Tuning an antibody against a clostridial carrier protein

The target, a putative Se/S carrier protein-like domain from Clostridia: MYENCKRERHTQLVISFKNTTAAMEMESRAKSENIYGRIIPLPSKISAGCGLAWKTEPDMRNETINFMQKEKIQWDAVYELDLF

The starting antibody's heavy and light variable domains: VH: QVQLVQSGAEVKKPGASVKVSCKASGYTFTSGSMHWVRQAPGQGLEWMGTIYAYNGRTNYAQKFQGRVSMTRDTSTSTVYMELSSLRYEDTAVYYCARENLERLSEGLYLFINALAYWGQGTLVTVSS VL: QSVLTQPASVSGSPGQSITISCTGTSSDDGDLNFVSWYQQHPGKAPKLMIYEVSKRPSGVSSRFSGSKSGNTASLTISGLQAEDEADYYCFSDASPKTRVFGGGTKLTVL

The predicted pose of the binder on its target:
Amino acid sequence: MYENCKRERHTQLVISFKNTTAAMEMESRAKSENIYGRIIPLPSKISAGCGLAWKTEPDMRNETINFMQKEKIQWDAVYELDLF
Amino acid sequence: QVQLVQSGAEVKKPGASVKVSCKASGYTFTSGSMHWVRQAPGQGLEWMGTIYAYNGRTNYAQKFQGRVSMTRDTSTSTVYMELSSLRYEDTAVYYCARENLERLSEGLYLFINALAYWGQGTLVTVSS
Amino acid sequence: QSVLTQPASVSGSPGQSITISCTGTSSDDGDLNFVSWYQQHPGKAPKLMIYEVSKRPSGVSSRFSGSKSGNTASLTISGLQAEDEADYYCFSDASPKTRVFGGGTKLTVL
Repeated sequence: MYENCKRERHTQLVISFKNTTAAMEMESRAKSENIYGRIIPLPSKISAGCGLAWKTEPDMRNETINFMQKEKIQWDAVYELDLF
Repeated sequence: QVQLVQSGAEVKKPGASVKVSCKASGYTFTSGSMHWVRQAPGQGLEWMGTIYAYNGRTNYAQKFQGRVSMTRDTSTSTVYMELSSLRYEDTAVYYCARENLERLSEGLYLFINALAYWGQGTLVTVSS
Repeated sequence: QSVLTQPASVSGSPGQSITISCTGTSSDDGDLNFVSWYQQHPGKAPKLMIYEVSKRPSGVSSRFSGSKSGNTASLTISGLQAEDEADYYCFSDASPKTRVFGGGTKLTVL
């Protein structure tokens, strides 16, 4: 099967933060340490946390959480959801 | 309701391999990961490894690296654990166990970092 | 290599409170923010009692509570009852390197 258009839903890992400062710290330190993922607006389905979240792949969960723990970044919760 | 149903008890000779299955139901199989945990008679729980159902990526405890293989079949919602080069000390009950994924709404799951759902266990006996 | 150390046994009388400890070997690799506790009766699969240090799943008695201080997590059982007699295990899942069960603690209710 050829791939021409990526319209399929894709399961993503989304990590919410306790506050905006934590989200900004994650963005800065992840960039300097080449941690896979990026900051996104908090998906509207998620009603807790600040308005920013970290998006990455589901199999990056342990690496990402270990990084946040090591850097003492105040994350809130880990979610899995389907995004386009 | 989440259910994990494992294959039946097995008796194997030293040097053989065993493949234990764990059929999952009651949740989106490709969400989260499945863990394998064993318990030798009279002993504690021992984590063996995990397989992420979405992409089949595995992580094995160092002790089992090279002897264990975990696979999944998304069409039957089943994970497998194969342990090769069996020894007498591999006699144990083998459990599959799943991380808790709380469904908050359609397509949204909260990871709860704990093994909330366990299979009934599969006794593997290694004897000559 | 990561290790979680638990006492081999603890005991208490009905109505008392007891605490089971779970101590990691390294603070850098043994972050206990993802400690969970499991109860196991003979011949049965383990049952989740506490997750993420101190959170209790639905259906678990409020007599069970968890905490941590430094490199030690603790499970506390108040108002001991006969059915609490079981083996108890801590488990860390903060990273692949720290994915380990404690050695287990046999709780006897006298």

The site spanned a target helix, from Pro58 to Gln69, and a neighboring strand, from Ala77 to Asp82. The antibody's third heavy loop lay along that strand, with heavy Tyr109 and Phe111 pairing backbone to backbone with target Glu80 and Val78. The second heavy loop met the start of the helix, and the light chain sat farther along it. Numbering runs sequentially along each chain, without an antibody scheme.

Every structure and outcome here came from prediction, not from experiment. Each candidate was compared with the parent, the best design up to that point.

The first candidate combined heavy S31E and F111M. Ser31 had grazed target Glu80, while Phe111 rested against Val78. Predicted affinity fell. Met111 kept the backbone bond and touched more of the target, but Glu31 put a negative charge beside Glu80. Repulsion was a plausible cause, though neither substitution was tested alone.

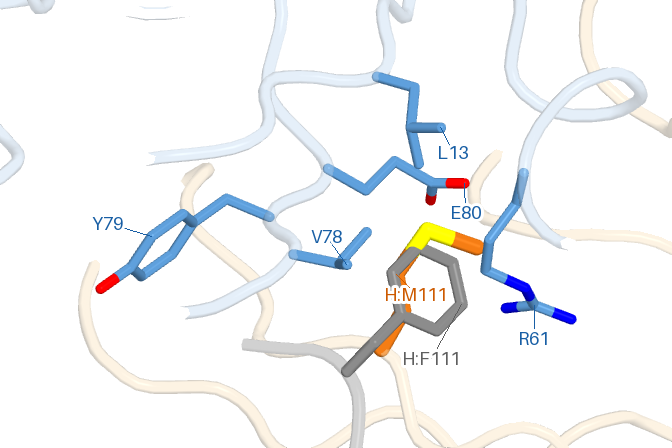
Heavy F111M near target Leu13, Arg61, Val78 and Glu80, with the old side chain gray, the new one orange and target residues blue. Only one of the repeated predictions is pictured each time, with dashes for its possible hydrogen bonds; the text follows the consensus of the predictions, so the two can differ.

Heavy G107Q replaced a glycine that skimmed target Lys45 and the strand from Glu80 to Asp82. It ranked worse. Gln107 made only faint contacts, and light Asn33 no longer leaned on target Gln69. Glycine allows backbone angles that other residues resist, which this loop may have needed.

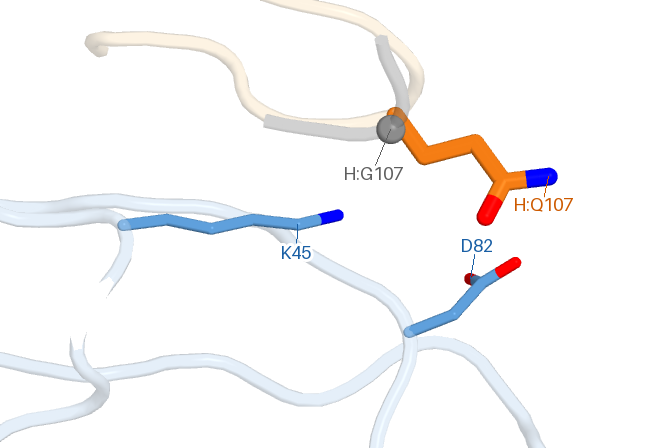
Heavy G107Q with target Lys45 and Asp82.

Next came heavy L108P with light A94V. Leu108 had nestled among target Lys45, Ile46, Tyr79 and Leu81, and Ala94 had brushed Asn62 and Asn66. The pair was predicted to weaken binding, and the antibody could no longer be placed reliably. Proline would both remove a well-seated hydrophobic side chain and constrain the backbone, but the valine could have contributed too.

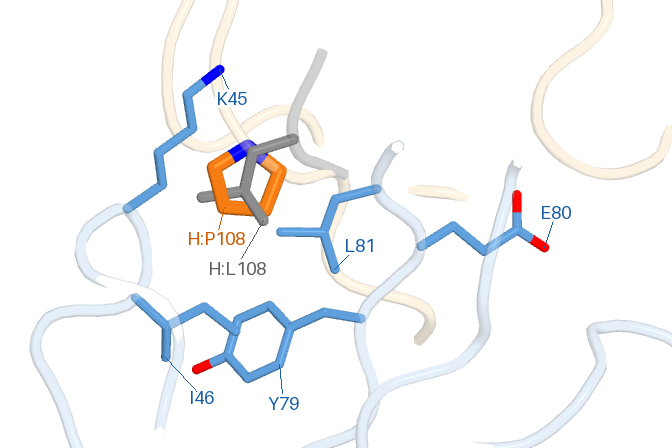
Heavy L108P with target Lys45, Ile46, Tyr79 and Leu81.

Heavy S31T was paired with light G30H. Ser31 lay at the edge of target Glu80, and Gly30 had no consistent contact. This was a better predicted binder and became the parent. Thr31 stayed peripheral, His30 settled against target Asn66, and heavy Tyr54 moved its hydrogen bond from target His10 to Glu57. The added helix contact may have helped, although the credit could not be divided.

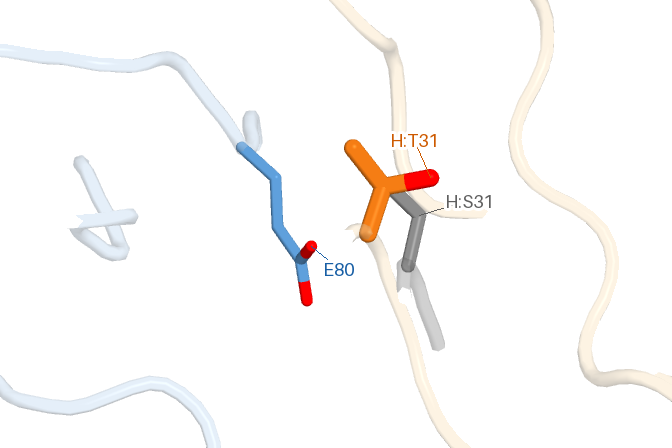
Heavy S31T beside target Glu80.

In the following candidate, heavy L110K changed a leucine lying against target Tyr79, and light S95D changed a serine loosely touching Asn62 and Asn66. The ranking hardly moved, so the parent stayed. Asp95 had no lasting contact, while Lys110 still met Tyr79, perhaps because lysine's long hydrocarbon stem could stand in for leucine.

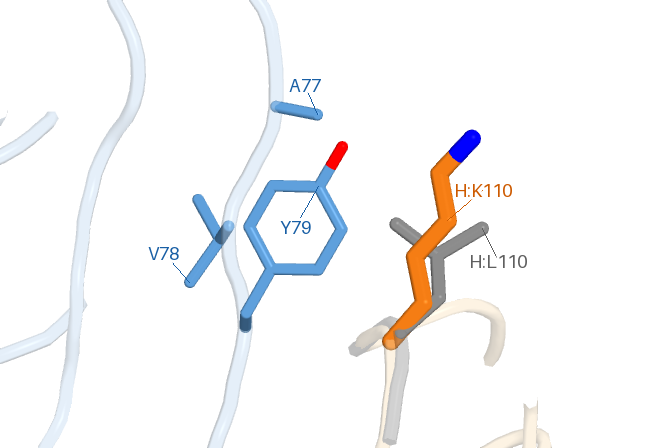
Heavy L110K with target Ala77, Val78 and Tyr79.

Heavy L104M and Y109F were tried together. Leu104 had contacted target Tyr79, and Tyr109 had bonded to Glu80 through its backbone. The result was a predicted loss. Phe109 preserved that bond, but Met104 drifted off the target. Uncovering Tyr79 may have been costly, though the missing tyrosine hydroxyl could also have mattered.

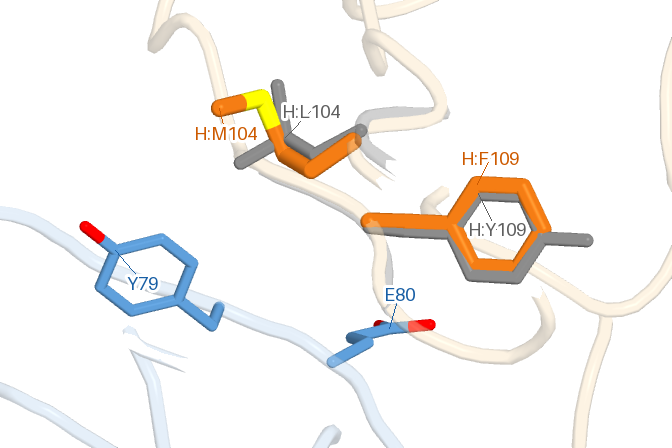
Heavy Y109F and L104M with target Tyr79 and Glu80.

Heavy Y109D altered that same backbone partner of target Glu80 on its own. Predicted affinity fell sharply, and no dependable binding arrangement emerged. Aspartate favors strands poorly and would bring a negative charge toward an acidic stretch of the target, so it may have disrupted the pairing.

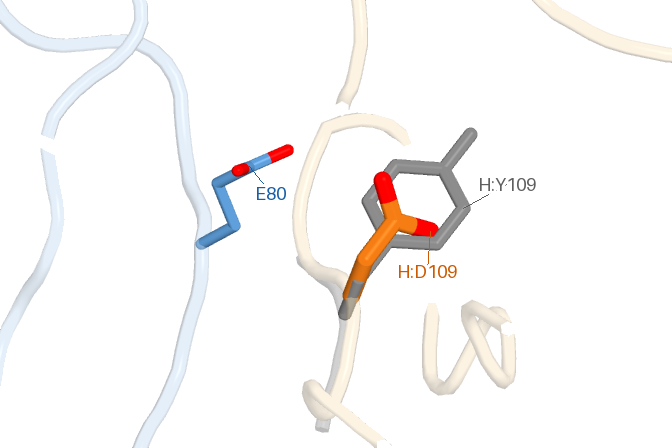
Heavy Y109D with target Glu80.

Heavy L110M returned to the leucine against target Tyr79. It made a poorer predicted binder. Met110 still touched Tyr79, and the contacts did not explain why it fared worse when lysine had apparently been tolerated.

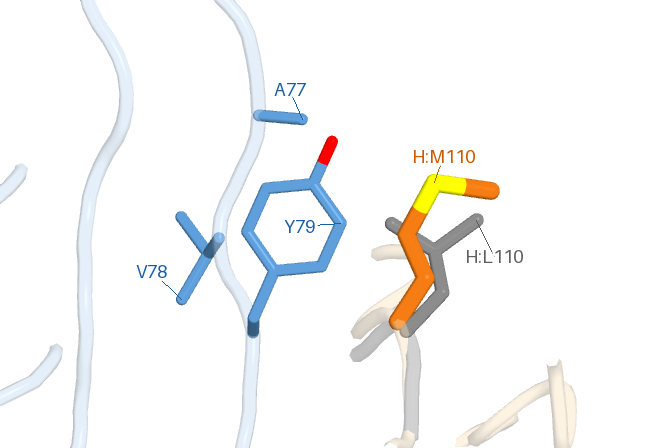
Heavy L110M with target Ala77, Val78 and Tyr79.

Another candidate carried heavy T30Y and light D93S. Thr30 had only grazed target Thr11, whereas Asp93 in this parent formed a salt bridge with Arg61 and hydrogen-bonded to Asn62. The combination ranked worse. Tyr30 stayed on the fringe, near Arg9 and Thr11, and Ser93 kept just a faint touch on Asn62. Losing the aspartate's polar bonds seemed the likelier cause, though it was not isolated.

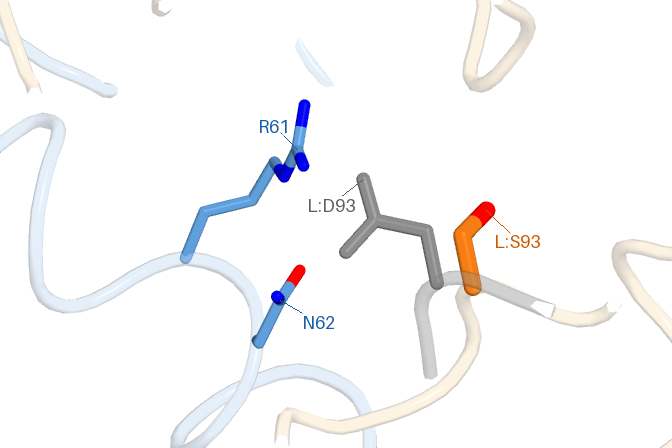
Light D93S with target Arg61 and Asn62.

Light R99Q replaced an arginine that sat close to target Arg61, another positive charge. Predicted affinity rose, and this became the parent. Gln99 only brushed Asn62, but heavy Tyr54 and Asn55 gained hydrogen bonds to target Asp59, and light Lys97 reached Glu63. Relief of repulsion probably let the interface resettle, a benefit that held even though light Asp93 lost its bridge to Arg61.

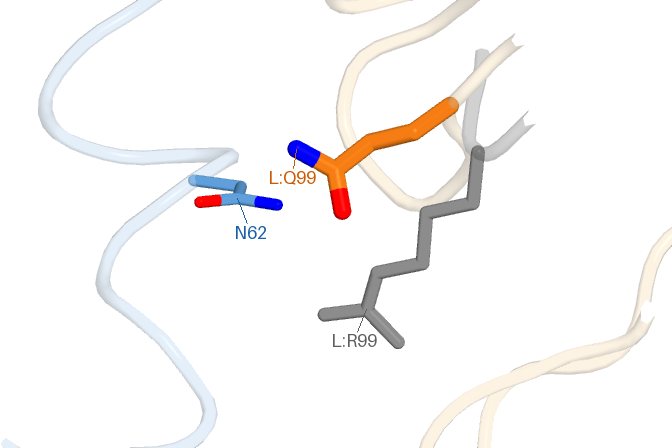
Light R99Q near target Asn62.

Heavy Y52I swapped out a ring that covered target Pro58 and Asp59. The predicted loss was large. Ile52 touched Asp59 but not Pro58, and the hydrogen bonds from heavy Tyr54 and Asn55 to Asp59 disappeared. Aromatic rings stack well on proline, and isoleucine probably lacked the broad, flat face this spot suited.

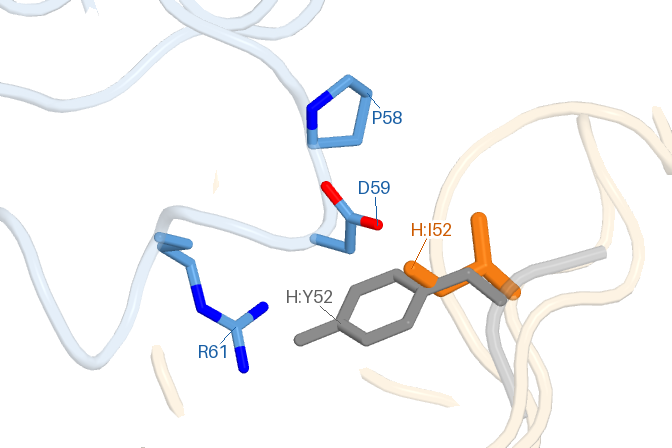
Heavy Y52I with target Pro58, Asp59 and Arg61.

With heavy L110V, the leucine on target Tyr79 gave way to a shorter residue. This ranked far worse. Val110 still met Tyr79, while heavy Phe111 picked up contacts with target Leu13 and Glu80, and heavy Tyr54 lost its bond to Asp59. Valine's short reach and branching near the backbone may have shifted the loop, but length alone could not account for methionine's earlier result.

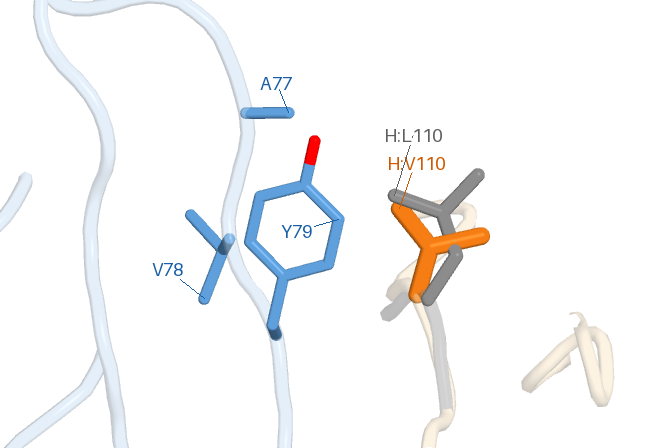
Heavy L110V with target Ala77, Val78 and Tyr79.

Light S95D was then tried alone, at a serine now just within reach of target Asn66. Predicted affinity was essentially unchanged, and the substitution was not kept. Asp95 was equally peripheral. That suggested heavy L110K, its earlier companion, had also been roughly neutral.

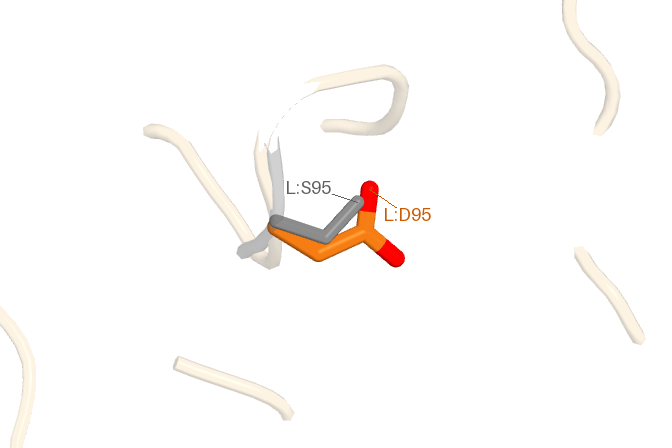
Light S95D, with no target residue close enough to be drawn.

Heavy Y52I reappeared alongside heavy A53L. Tyr52 had covered target Pro58 and Asp59, and Ala53 had no regular partner. The pair was predicted to weaken binding, though less severely than Y52I alone. Leu53 stayed off the target, yet Ile52 now reached Pro58 as well as Asp59, and heavy Thr30 bonded to target Arg9. The leucine may have repositioned the loop without fully making up for the ring.

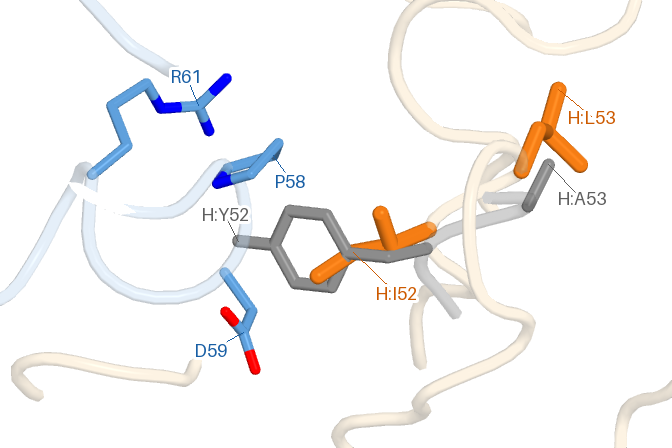
Heavy Y52I and A53L with target Pro58, Asp59 and Arg61.

Heavy F111S removed a ring resting on target Arg61 and Val78. It ranked about level with the parent, which was retained. Ser111 kept the backbone bond to Val78 and hydrogen-bonded to Arg61, while salt bridges from heavy Glu99 to Arg61 and light Lys97 to Glu63 were lost. Gains and losses may have canceled, and the ring itself appeared dispensable.

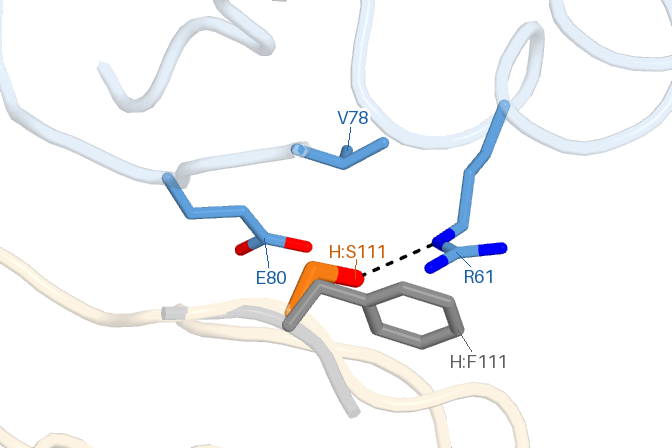
Heavy F111S with target Arg61, Val78 and Glu80.

Heavy N55K changed an asparagine that hydrogen-bonded to target Asp59. It brought a predicted gain and was kept. Lys55 formed a salt bridge with target Glu57, and heavy Tyr54 left Pro58 and Asp59 to bond with the backbone of Arg9. A long, positive side chain likely suited this acidic patch better than a short, neutral one.

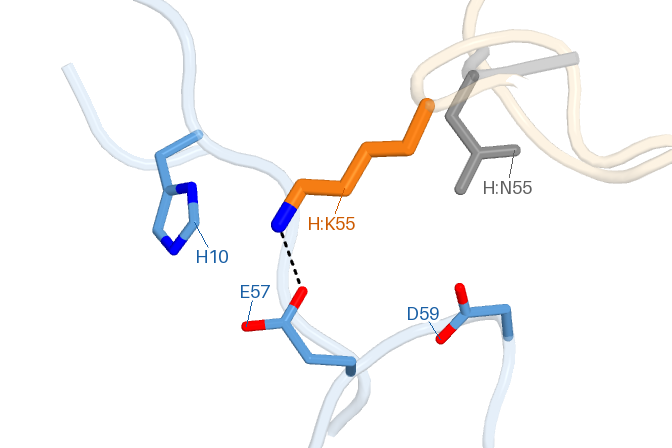
Heavy N55K with target His10, Glu57 and Asp59.

That candidate was the best overall, carrying heavy S31T and N55K with light G30H and R99Q. It ranked far better than the starting antibody, and its interface was predicted with confidence.

The final sequences: VH: QVQLVQSGAEVKKPGASVKVSCKASGYTFTTGSMHWVRQAPGQGLEWMGTIYAYKGRTNYAQKFQGRVSMTRDTSTSTVYMELSSLRYEDTAVYYCARENLERLSEGLYLFINALAYWGQGTLVTVSS VL: QSVLTQPASVSGSPGQSITISCTGTSSDDHDLNFVSWYQQHPGKAPKLMIYEVSKRPSGVSSRFSGSKSGNTASLTISGLQAEDEADYYCFSDASPKTQVFGGGTKLTVL

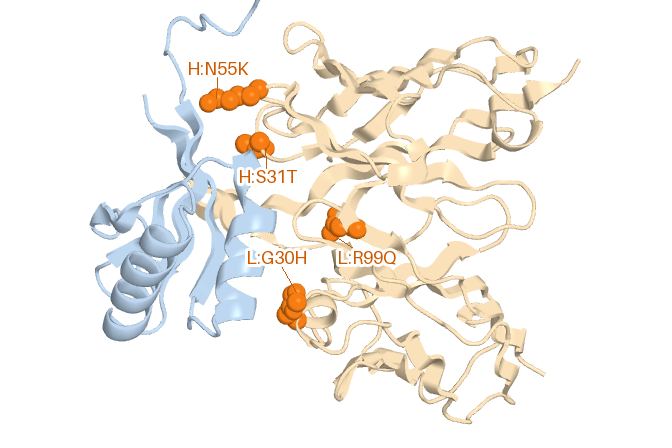
The final complex, with the target pale blue, the antibody pale orange and side chains that differ from the start as orange spheres.

The predictions favored a binder that extended the target's strand, with heavy Gly107, Tyr109 and Phe111 bonding through their backbones to Asp82, Glu80 and Val78. Around that pairing, they favored hydrophobic cover for target Tyr79 from heavy Leu104, Leu108 and Leu110, with Leu108 also reaching Ile46 and Leu81. Heavy position 110 seemed to accept lysine, and 111 accepted serine. An aromatic ring was preferred at heavy 52, over target Pro58, while light Phe34 stayed against Ile65 and Trp75.

In and around the helix, the predictions favored complementary charges: heavy Lys55 and Arg57 for target Glu57 and Asp59, heavy Glu99 for Arg61, and light Lys97 for Glu63. A neutral glutamine was preferred at light 99, and light Asp93 looked worth keeping for its polar bonds.

The clearest things to avoid were a positive charge beside target Arg61, aspartate at heavy 109, valine or methionine at heavy 110, glutamine at heavy 107 and isoleucine at heavy 52. Proline at heavy 108 and glutamate at heavy 31, near target Glu80, were also suspect, though each was seen only alongside another substitution.